A tyrosine set among the leucines of a helix marks the site on this target, a DUF2573 domain-containing protein from Bacillaceae. The binder is a 91-residue miniprotein that lays two helices against the site.

Target sequence: MEQTTFVKQLEALLEKYAELLVGQSDEETTEKVKMYALYTHIAKTMPALAQHWNALYPDAKNEMKALMLEIKRLNEQKRQSGDSSR

Starting binder: MSKNDDDDDDDKRAAKLIAFVIILITNLETTLEIIERKRKARDGDDDDDDDDDDDDDLEDIIEFQEEMYDDRKEILKVVKKLFKKLLKAAS

Backbone model:
Amino acid sequence: MEQTTFVKQLEALLEKYAELLVGQSDEETTEKVKMYALYTHIAKTMPALAQHWNALYPDAKNEMKALMLEIKRLNEQKRQSGDSSR
Amino acid sequence: MSKNDDDDDDDKRAAKLIAFVIILITNLETTLEIIERKRKARDGDDDDDDDDDDDDDLEDIIEFQEEMYDDRKEILKVVKKLFKKLLKAAS
């Protein structure tokens, strides 16, 4: 059973998601995008849990807000640089 | 009758990644559904005073995500197609 190949393909899928979202898929960026997706999913589907978490850990909330703004900025930059080869 | 007992750590990592991809797909689908519901809900009555002043940072996060995800139907398609291929090959 080639489980190593399957795990690598799952990891590549997550890197592809990061590339599609922000134009980058290095390890650090991919991890940021994974945390962003999880947090925003919880905020949409379980808002009481997200509100409770934000009240318990305000430093973590601020880091997630900064992360969300960074991802938005990278996404906008990717869209503008679609023809960066002048 | 073969068992791969020495692969337990890889099995745990694969299960976490599969769960994460399901969360990712569900998040993309939920975002599109929320956007459609908001467009329909503007048709309703005007007795919906949401909280008067909704300064909650959580709602700002959701709103940013909605703006980003309006253009991301293609991301959802690509991710779902790749994931279905992976599950089919693994089964």

All structures and outcomes described here are computed, and none has been measured. Each variant is made from the running best, initially the starting binder, and compared with it. Every change is made in the binder.

## Variant 1: positions 20 and 86

Leucine goes in place of Phe20, which rests on the target's Leu14, Lys34 and Leu38, and proline in place of Leu86, which touches its Phe6, Gln9 and Leu10. With these changes, predicted binding weakens greatly, and the starting binder stays. No reliable complex emerges. Proline may disrupt the second helix, and leucine offers less surface than phenylalanine, so either could be responsible.

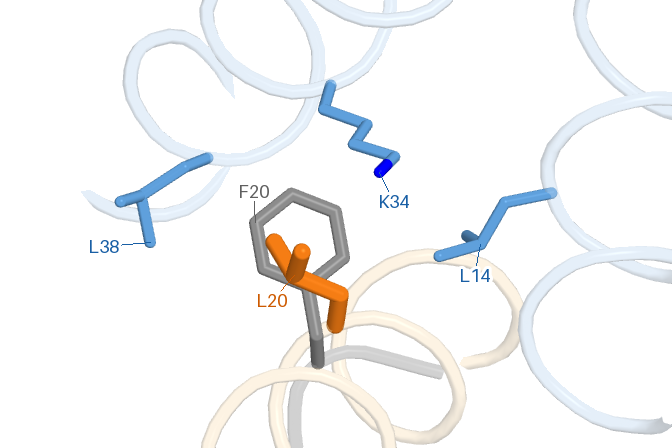
Leucine (orange) in place of Phe20 (gray), with the target's Leu14, Lys34 and Leu38 (blue). Each close-up shows one of several predicted models, with close polar atoms joined by dashes; the text follows the consensus of the predictions, so the two can differ.

## Variant 2: positions 14, 20 and 27

Tryptophan replaces Ala14, which touches the target's Phe6, and glutamate replaces Phe20. Tyrosine replaces Asn27, which hydrogen-bonds to the target's Thr40 and meets its His41. The predicted verdict is a loss, and the variant is dropped. Its placement on the target is uncertain. Two added rings may crowd the interface, while glutamate brings charge among leucines.

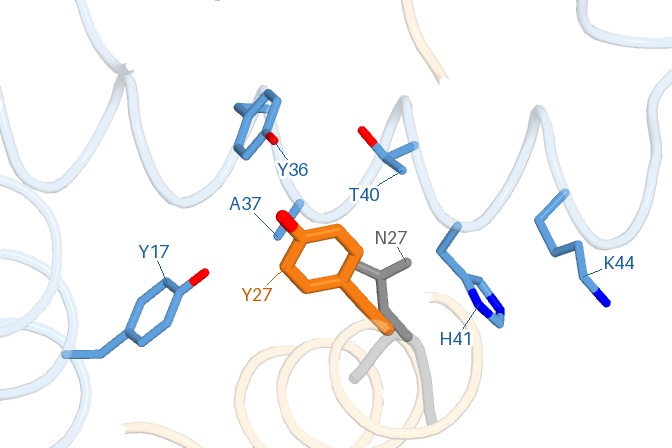
Tyrosine in place of Asn27, with target residues including Thr40, His41 and Lys44.

## Variant 3: positions 86 and 90

Lysine goes in place of Leu86 and asparagine in place of Ala90, both of which contact the target's Phe6. This variant is predicted to be the weaker binder and is set aside. Again the model finds no convincing arrangement, plausibly because polar groups make poor cover for the target's Phe6 and Leu10.

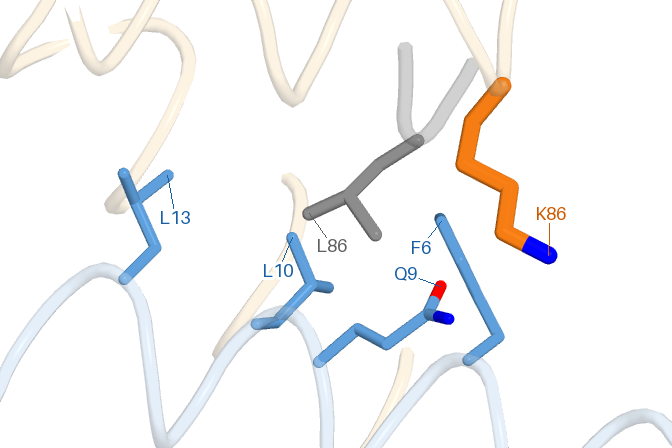
Lysine in place of Leu86, with the target's Phe6, Gln9, Leu10 and Leu13.

## Variant 4: positions 30 and 68

Valine replaces Thr30, which has no stable target contact, and asparagine replaces Met68, which lies against the target's Leu21 and Asn75. With both introduced, binding is predicted to improve, and this becomes the running best. Val30 meets the target's Lys44 and Asn68 hydrogen-bonds to its Arg79, although the binder's Ala14 leaves the target's Phe6. Either new interaction could account for the gain.

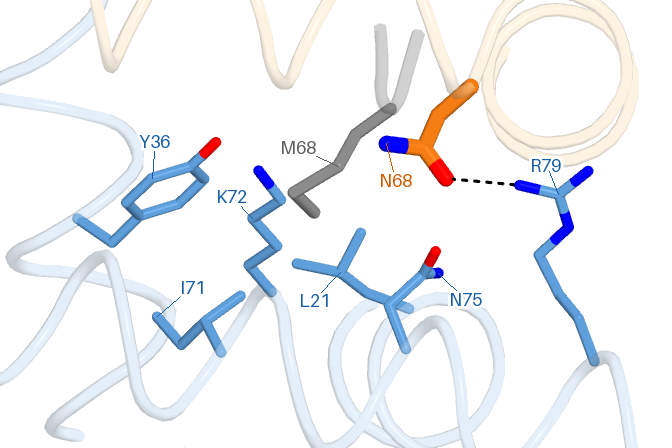
Asparagine in place of Met68, with target residues including Leu21, Asn75 and Arg79.

## Variant 5: positions 20 and 64

Tryptophan goes in place of both Phe20, now touching only the target's Lys34, and Phe64, which touches its Tyr36, Ile71, Lys72 and Asn75. The computed verdict is a gain, and both changes are kept. Trp20 spans the target's Leu14, Lys34, Met35 and Leu38, while Trp64 retains its predecessor's partners except Ile71. The binder's Gln65 also gains a hydrogen bond to the target's Lys44. Broader nonpolar coverage at position 20 is a plausible cause, though it is not tested alone.

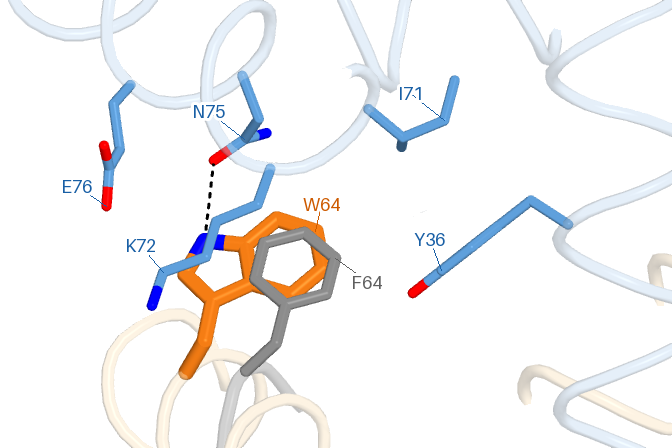
Tryptophan in place of Phe64, with target residues including Tyr36, Lys72 and Asn75.

## Variant 6: positions 34 and 86

Glutamine replaces Ile34, which lies along the target's Lys44, and isoleucine replaces Leu86, beside its Phe6, Gln9 and Leu10. The variant is predicted to bind about as well as the running best, which stands. Gln34 still meets the target's Lys44, and Ile86 adds its Leu13 to the earlier contacts. Unlike proline or lysine, isoleucine seems to preserve what leucine supplies here, a nonpolar side chain compatible with a helix.

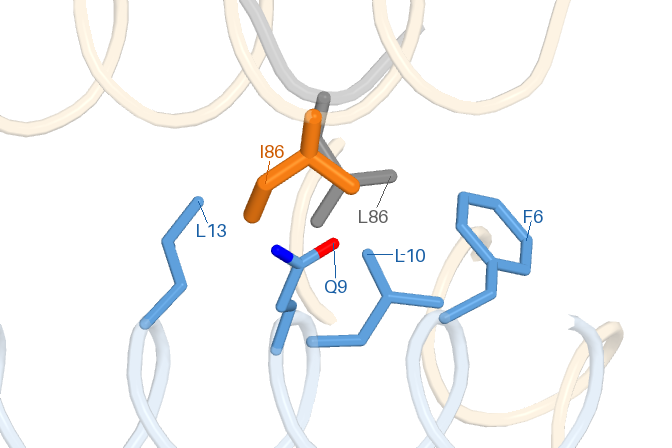
Isoleucine in place of Leu86, with the target's Phe6, Gln9, Leu10 and Leu13.

## Variant 7: positions 30 and 61

Threonine returns in place of Val30, which touches the target's Lys44 and Thr45, and leucine replaces Ile61, which touches its Met68. With this pair, predicted binding stays about the same, and neither is kept. Thr30 only grazes the target, whereas Leu61 reaches its Met68, Leu69 and Lys72. A loss and a gain may cancel, or both may be small.

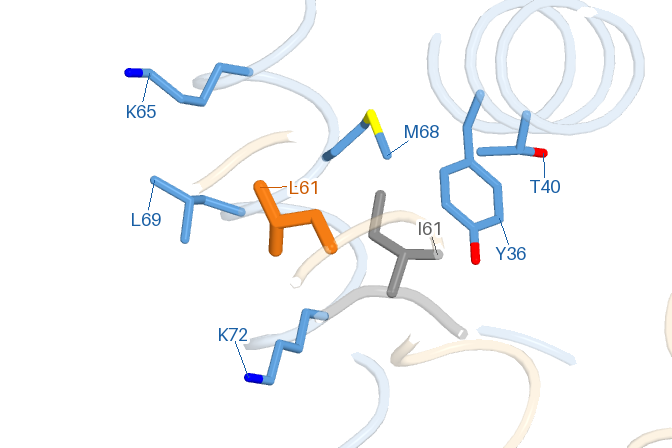
Leucine in place of Ile61, with target residues including Met68, Leu69 and Lys72.

## Variant 8: positions 14 and 57

Proline replaces Ala14, which just brushes the target's Val7 and Leu10, and glutamate replaces Asp57, which forms salt bridges with its Lys61 and Lys65. The predicted verdict is neutral, leaving the running best unchanged. Pro14 rests on the target's Phe6 and Val7, and Glu57 keeps only the bridge to its Lys65. Proline is perhaps tolerated because it lies early in the first helix.

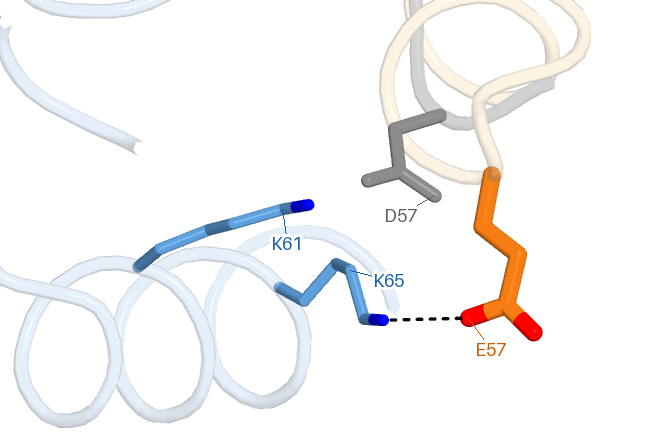
Glutamate in place of Asp57, with the target's Lys61 and Lys65.

## Variant 9: positions 17, 57 and 61

Valine replaces Leu17, which touches the target's Val7, Leu10 and Glu11. Asparagine replaces the salt-bridging Asp57, and lysine replaces Ile61, beside the target's Met68. In the model this variant binds neither more strongly nor more weakly, and it is not kept. Val17 loses the target's Val7, while Asn57 and Lys61 make only glancing contact. The bridges from position 57 therefore appear dispensable, as exposed charge pairs often are.

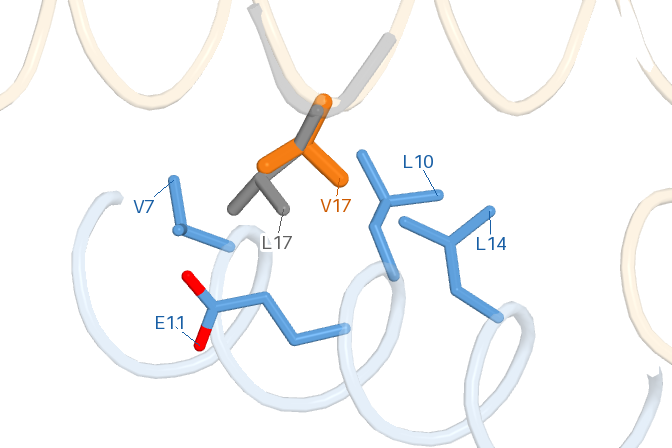
Valine in place of Leu17, with the target's Val7, Leu10, Glu11 and Leu14.

## Variant 10: positions 34, 82 and 83

Leucine replaces Ile34, on the target's Lys44, while aspartate replaces Leu82 and leucine replaces Phe83, both on its Leu13. With these introduced, binding is expected to weaken, and the running best stands. All three keep their partners, so the contacts alone do not explain the loss. One possibility is the cost of stripping water from aspartate to set it against a leucine.

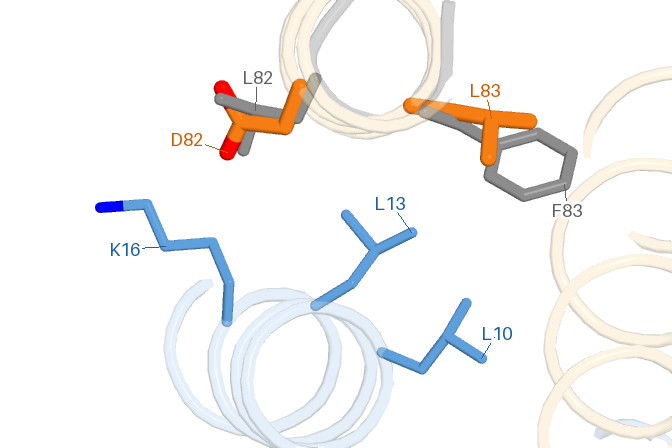
Aspartate in place of Leu82 and leucine in place of Phe83, with the target's Leu10, Leu13 and Lys16.

## Variant 11: positions 24 and 61

Isoleucine replaces Leu24, which touches the target's Leu14 and Tyr17, and leucine again replaces Ile61, beside its Met68. The computed verdict is a gain, and both are carried forward. Ile24 touches only the target's Tyr17, but Leu61 spreads over its Lys65, Met68, Leu69 and Lys72, and the binder's Leu58 gains contacts along that helix. The wider packing may help, yet Leu61 brought no gain alongside Thr30, so the credit belongs to the pair.

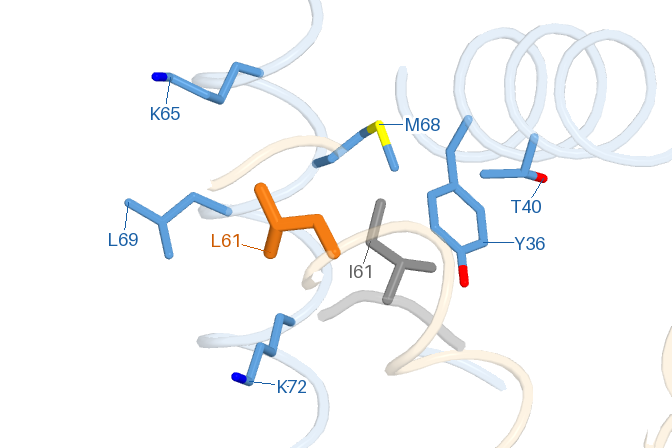
Leucine in place of Ile61, with target residues including Lys65, Met68, Leu69 and Lys72.

## Variant 12: positions 17, 56 and 72

Lysine replaces Leu17, on the target's Val7, Leu10 and Glu11, and glutamate replaces Asp56, which pairs with its Lys61. Phenylalanine replaces Arg72, which skims its Leu21, Tyr36 and Asn75. This variant is the stronger binder in the prediction and becomes the running best. Lys17 keeps the old contacts and adds a salt bridge to the target's Glu11, Phe72 settles on its Leu21, and Glu56 has no lasting contact. Lysine's nonpolar stem and charged tip seem to suit that mixed surface, though the new ring could matter as much.

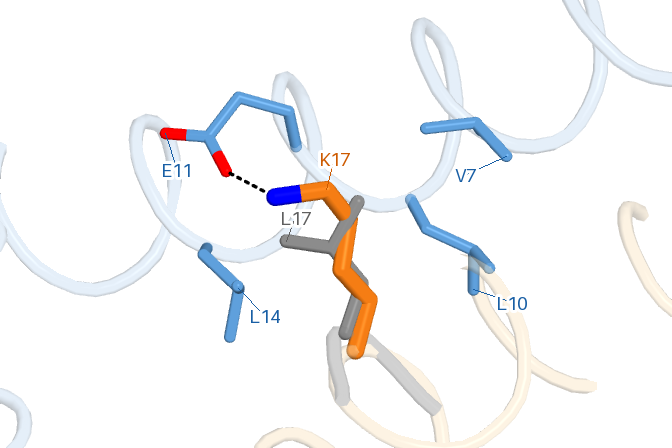
Lysine in place of Leu17, with the target's Val7, Leu10, Glu11 and Leu14.

## Variant 13: positions 57, 78 and 86

Serine replaces Asp57, which bridges to the target's Lys65, and tyrosine replaces Val78, on its Leu20. Lysine replaces Leu86, beside its Phe6, Gln9 and Leu10. With these changes, predicted binding falls sharply, and the variant is dropped. No dependable complex is found. Lys86 is a suspect, since it also figured in the loss in variant 3, but the bulky Tyr78 may contribute.

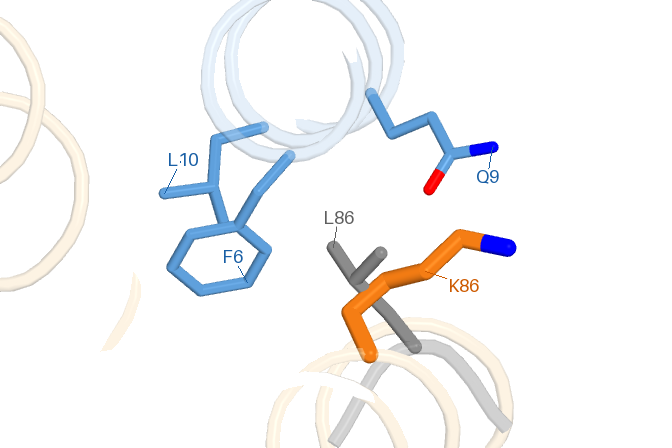
Lysine in place of Leu86, with the target's Phe6, Gln9 and Leu10.

## Variant 14: positions 21, 65 and 79

Isoleucine replaces both Val21, on the target's Leu13 and Leu14, and Val79, on its Tyr17. Glutamate replaces Gln65, which hydrogen-bonds to its Tyr36 and Lys44. The predicted verdict is a gain, and all three are kept. Ile21 additionally reaches the target's Leu10, and Ile79 its Leu13, Lys16 and Leu20. Glu65 keeps the bond to the target's Tyr36 and forms a salt bridge with its Lys44. One extra carbon at each valine probably fills spare room, and the charge pair may add to this.

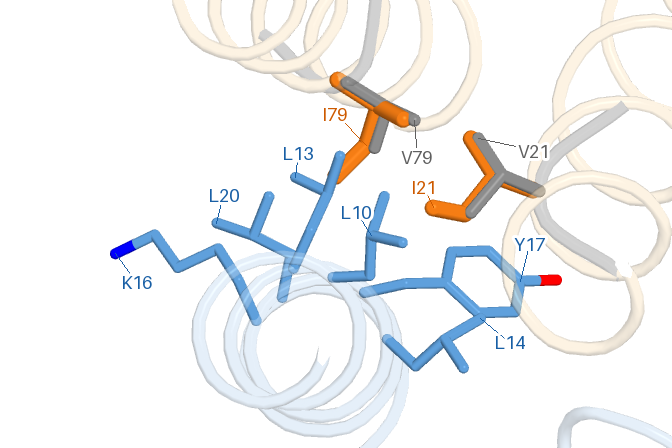
Isoleucine in place of Val79 and Val21, with target residues including Leu10, Leu13, Tyr17 and Leu20.

## Variant 15: positions 17, 62 and 86

Asparagine replaces Lys17, which covers the target's Val7, Leu10 and Leu14 and bridges to its Glu11. Leucine replaces Ile62, on the target's Lys44, and isoleucine replaces Leu86, by its Phe6, Gln9 and Leu10. Predicted binding is level with the running best, which stays. Asn17 touches only the target's Leu10 and Leu14, Leu62 keeps its partner, and Ile86 again adds the target's Leu13. The bridge to Glu11 thus seems inessential, unless other contacts compensate.

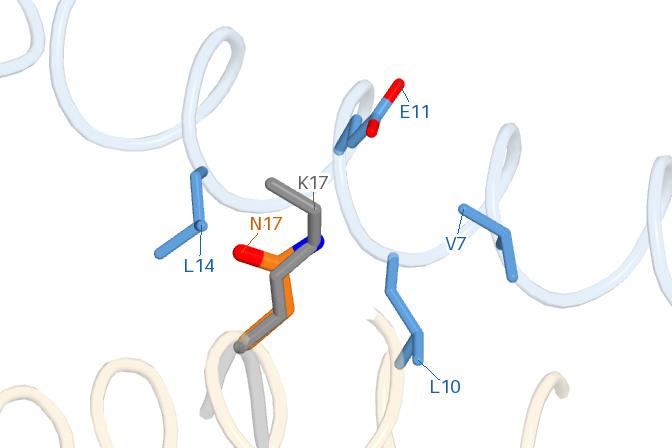
Asparagine in place of Lys17, with the target's Val7, Leu10, Glu11 and Leu14.

## Variant 16: positions 24 and 58

Histidine replaces Ile24, on the target's Tyr17, and valine replaces Leu58, on its Ala43 and Lys44. With these introduced, binding is expected to stay about the same, and neither is adopted. His24 adds the target's Val33 and Lys34, and Val58 trades its Lys44 for Met68. Both positions appear to allow some variety, and wider contact brings no evident benefit.

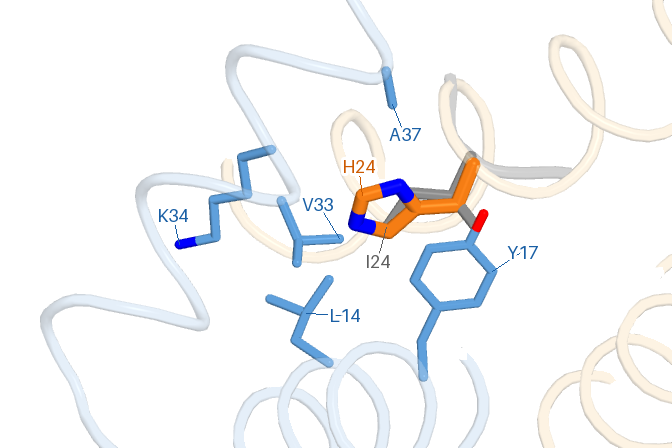
Histidine in place of Ile24, with target residues including Tyr17, Val33 and Lys34.

## Variant 17: positions 17, 21 and 68

Histidine replaces the salt-bridging Lys17, and tryptophan replaces Ile21, which lies among the target's Leu10, Leu13 and Leu14. Glutamine replaces Asn68, which hydrogen-bonds to its Arg79. The computed verdict is a large loss, and the running best stands. Gln68 keeps its bond, but His17 loses the bridge and Trp21 touches only the target's Leu13. The binder's Ile79 and Phe83 also lose contacts. Since variant 15 tolerated losing the bridge, the likelier cause is a tryptophan too large for its space.

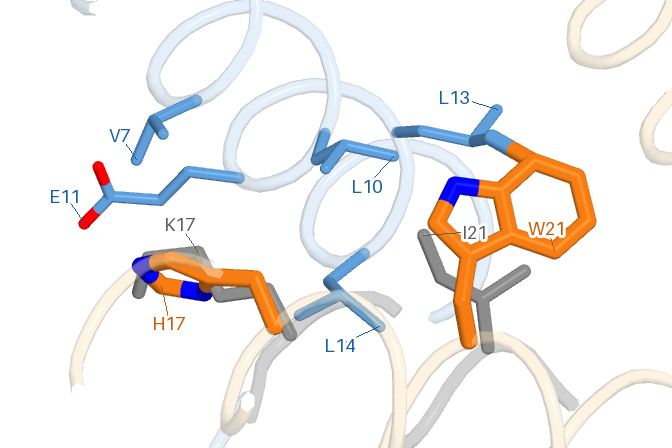
Histidine in place of Lys17 and tryptophan in place of Ile21, with target residues including Leu10, Glu11, Leu13 and Leu14.

## The resulting design

The overall best is variant 14, which inherits the changes of variants 4, 5, 11 and 12. It is predicted to bind far better than the starting binder, with a confidently modelled interface.

Final binder: MSKNDDDDDDDKRAAKKIAWIIIIITNLEVTLEIIERKRKARDGDDDDDDDDDDDEDLEDLIEWEEENYDDFKEILKVIKKLFKKLLKAAS

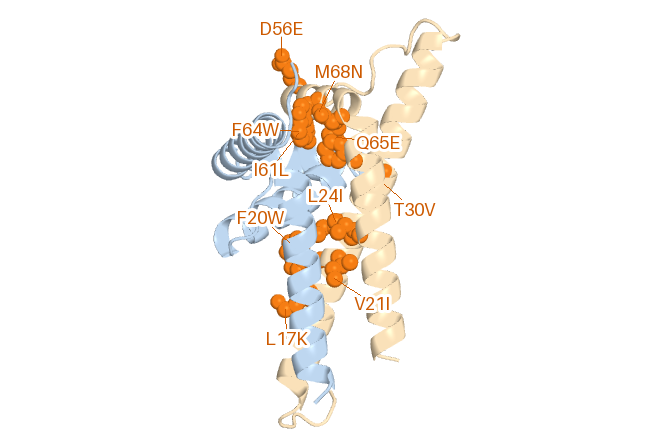
The whole final complex, with the target in pale blue, the binder in pale orange and side chains that differ from the start as orange spheres.

## What this target wants

The predictions favor close nonpolar cover for the target's strip of Phe6, Leu10, Leu13, Leu14, Tyr17, Leu20 and Leu21. In the binder, this means isoleucine at 21 and 79, leucine or isoleucine at 86, and nonpolar residues at 24, 78, 82 and 83. Large rings are favored at binder positions 20, 64 and 72, with valine at 30 and leucine at 61.

Around this packing, the favored polar pairings join the binder's Asn27 to the target's Thr40, Glu65 to its Tyr36 and Lys44, and Asn68 to its Arg79. Lysine suits binder position 17, though the salt bridges there and at 57 appear optional.

The predictions argue against proline or lysine at binder position 86, aspartate at 82, a smaller or acidic residue at 20, and bulky rings at 21 or 78. Because every variant combines changes, these preferences remain inferences from groups of changes.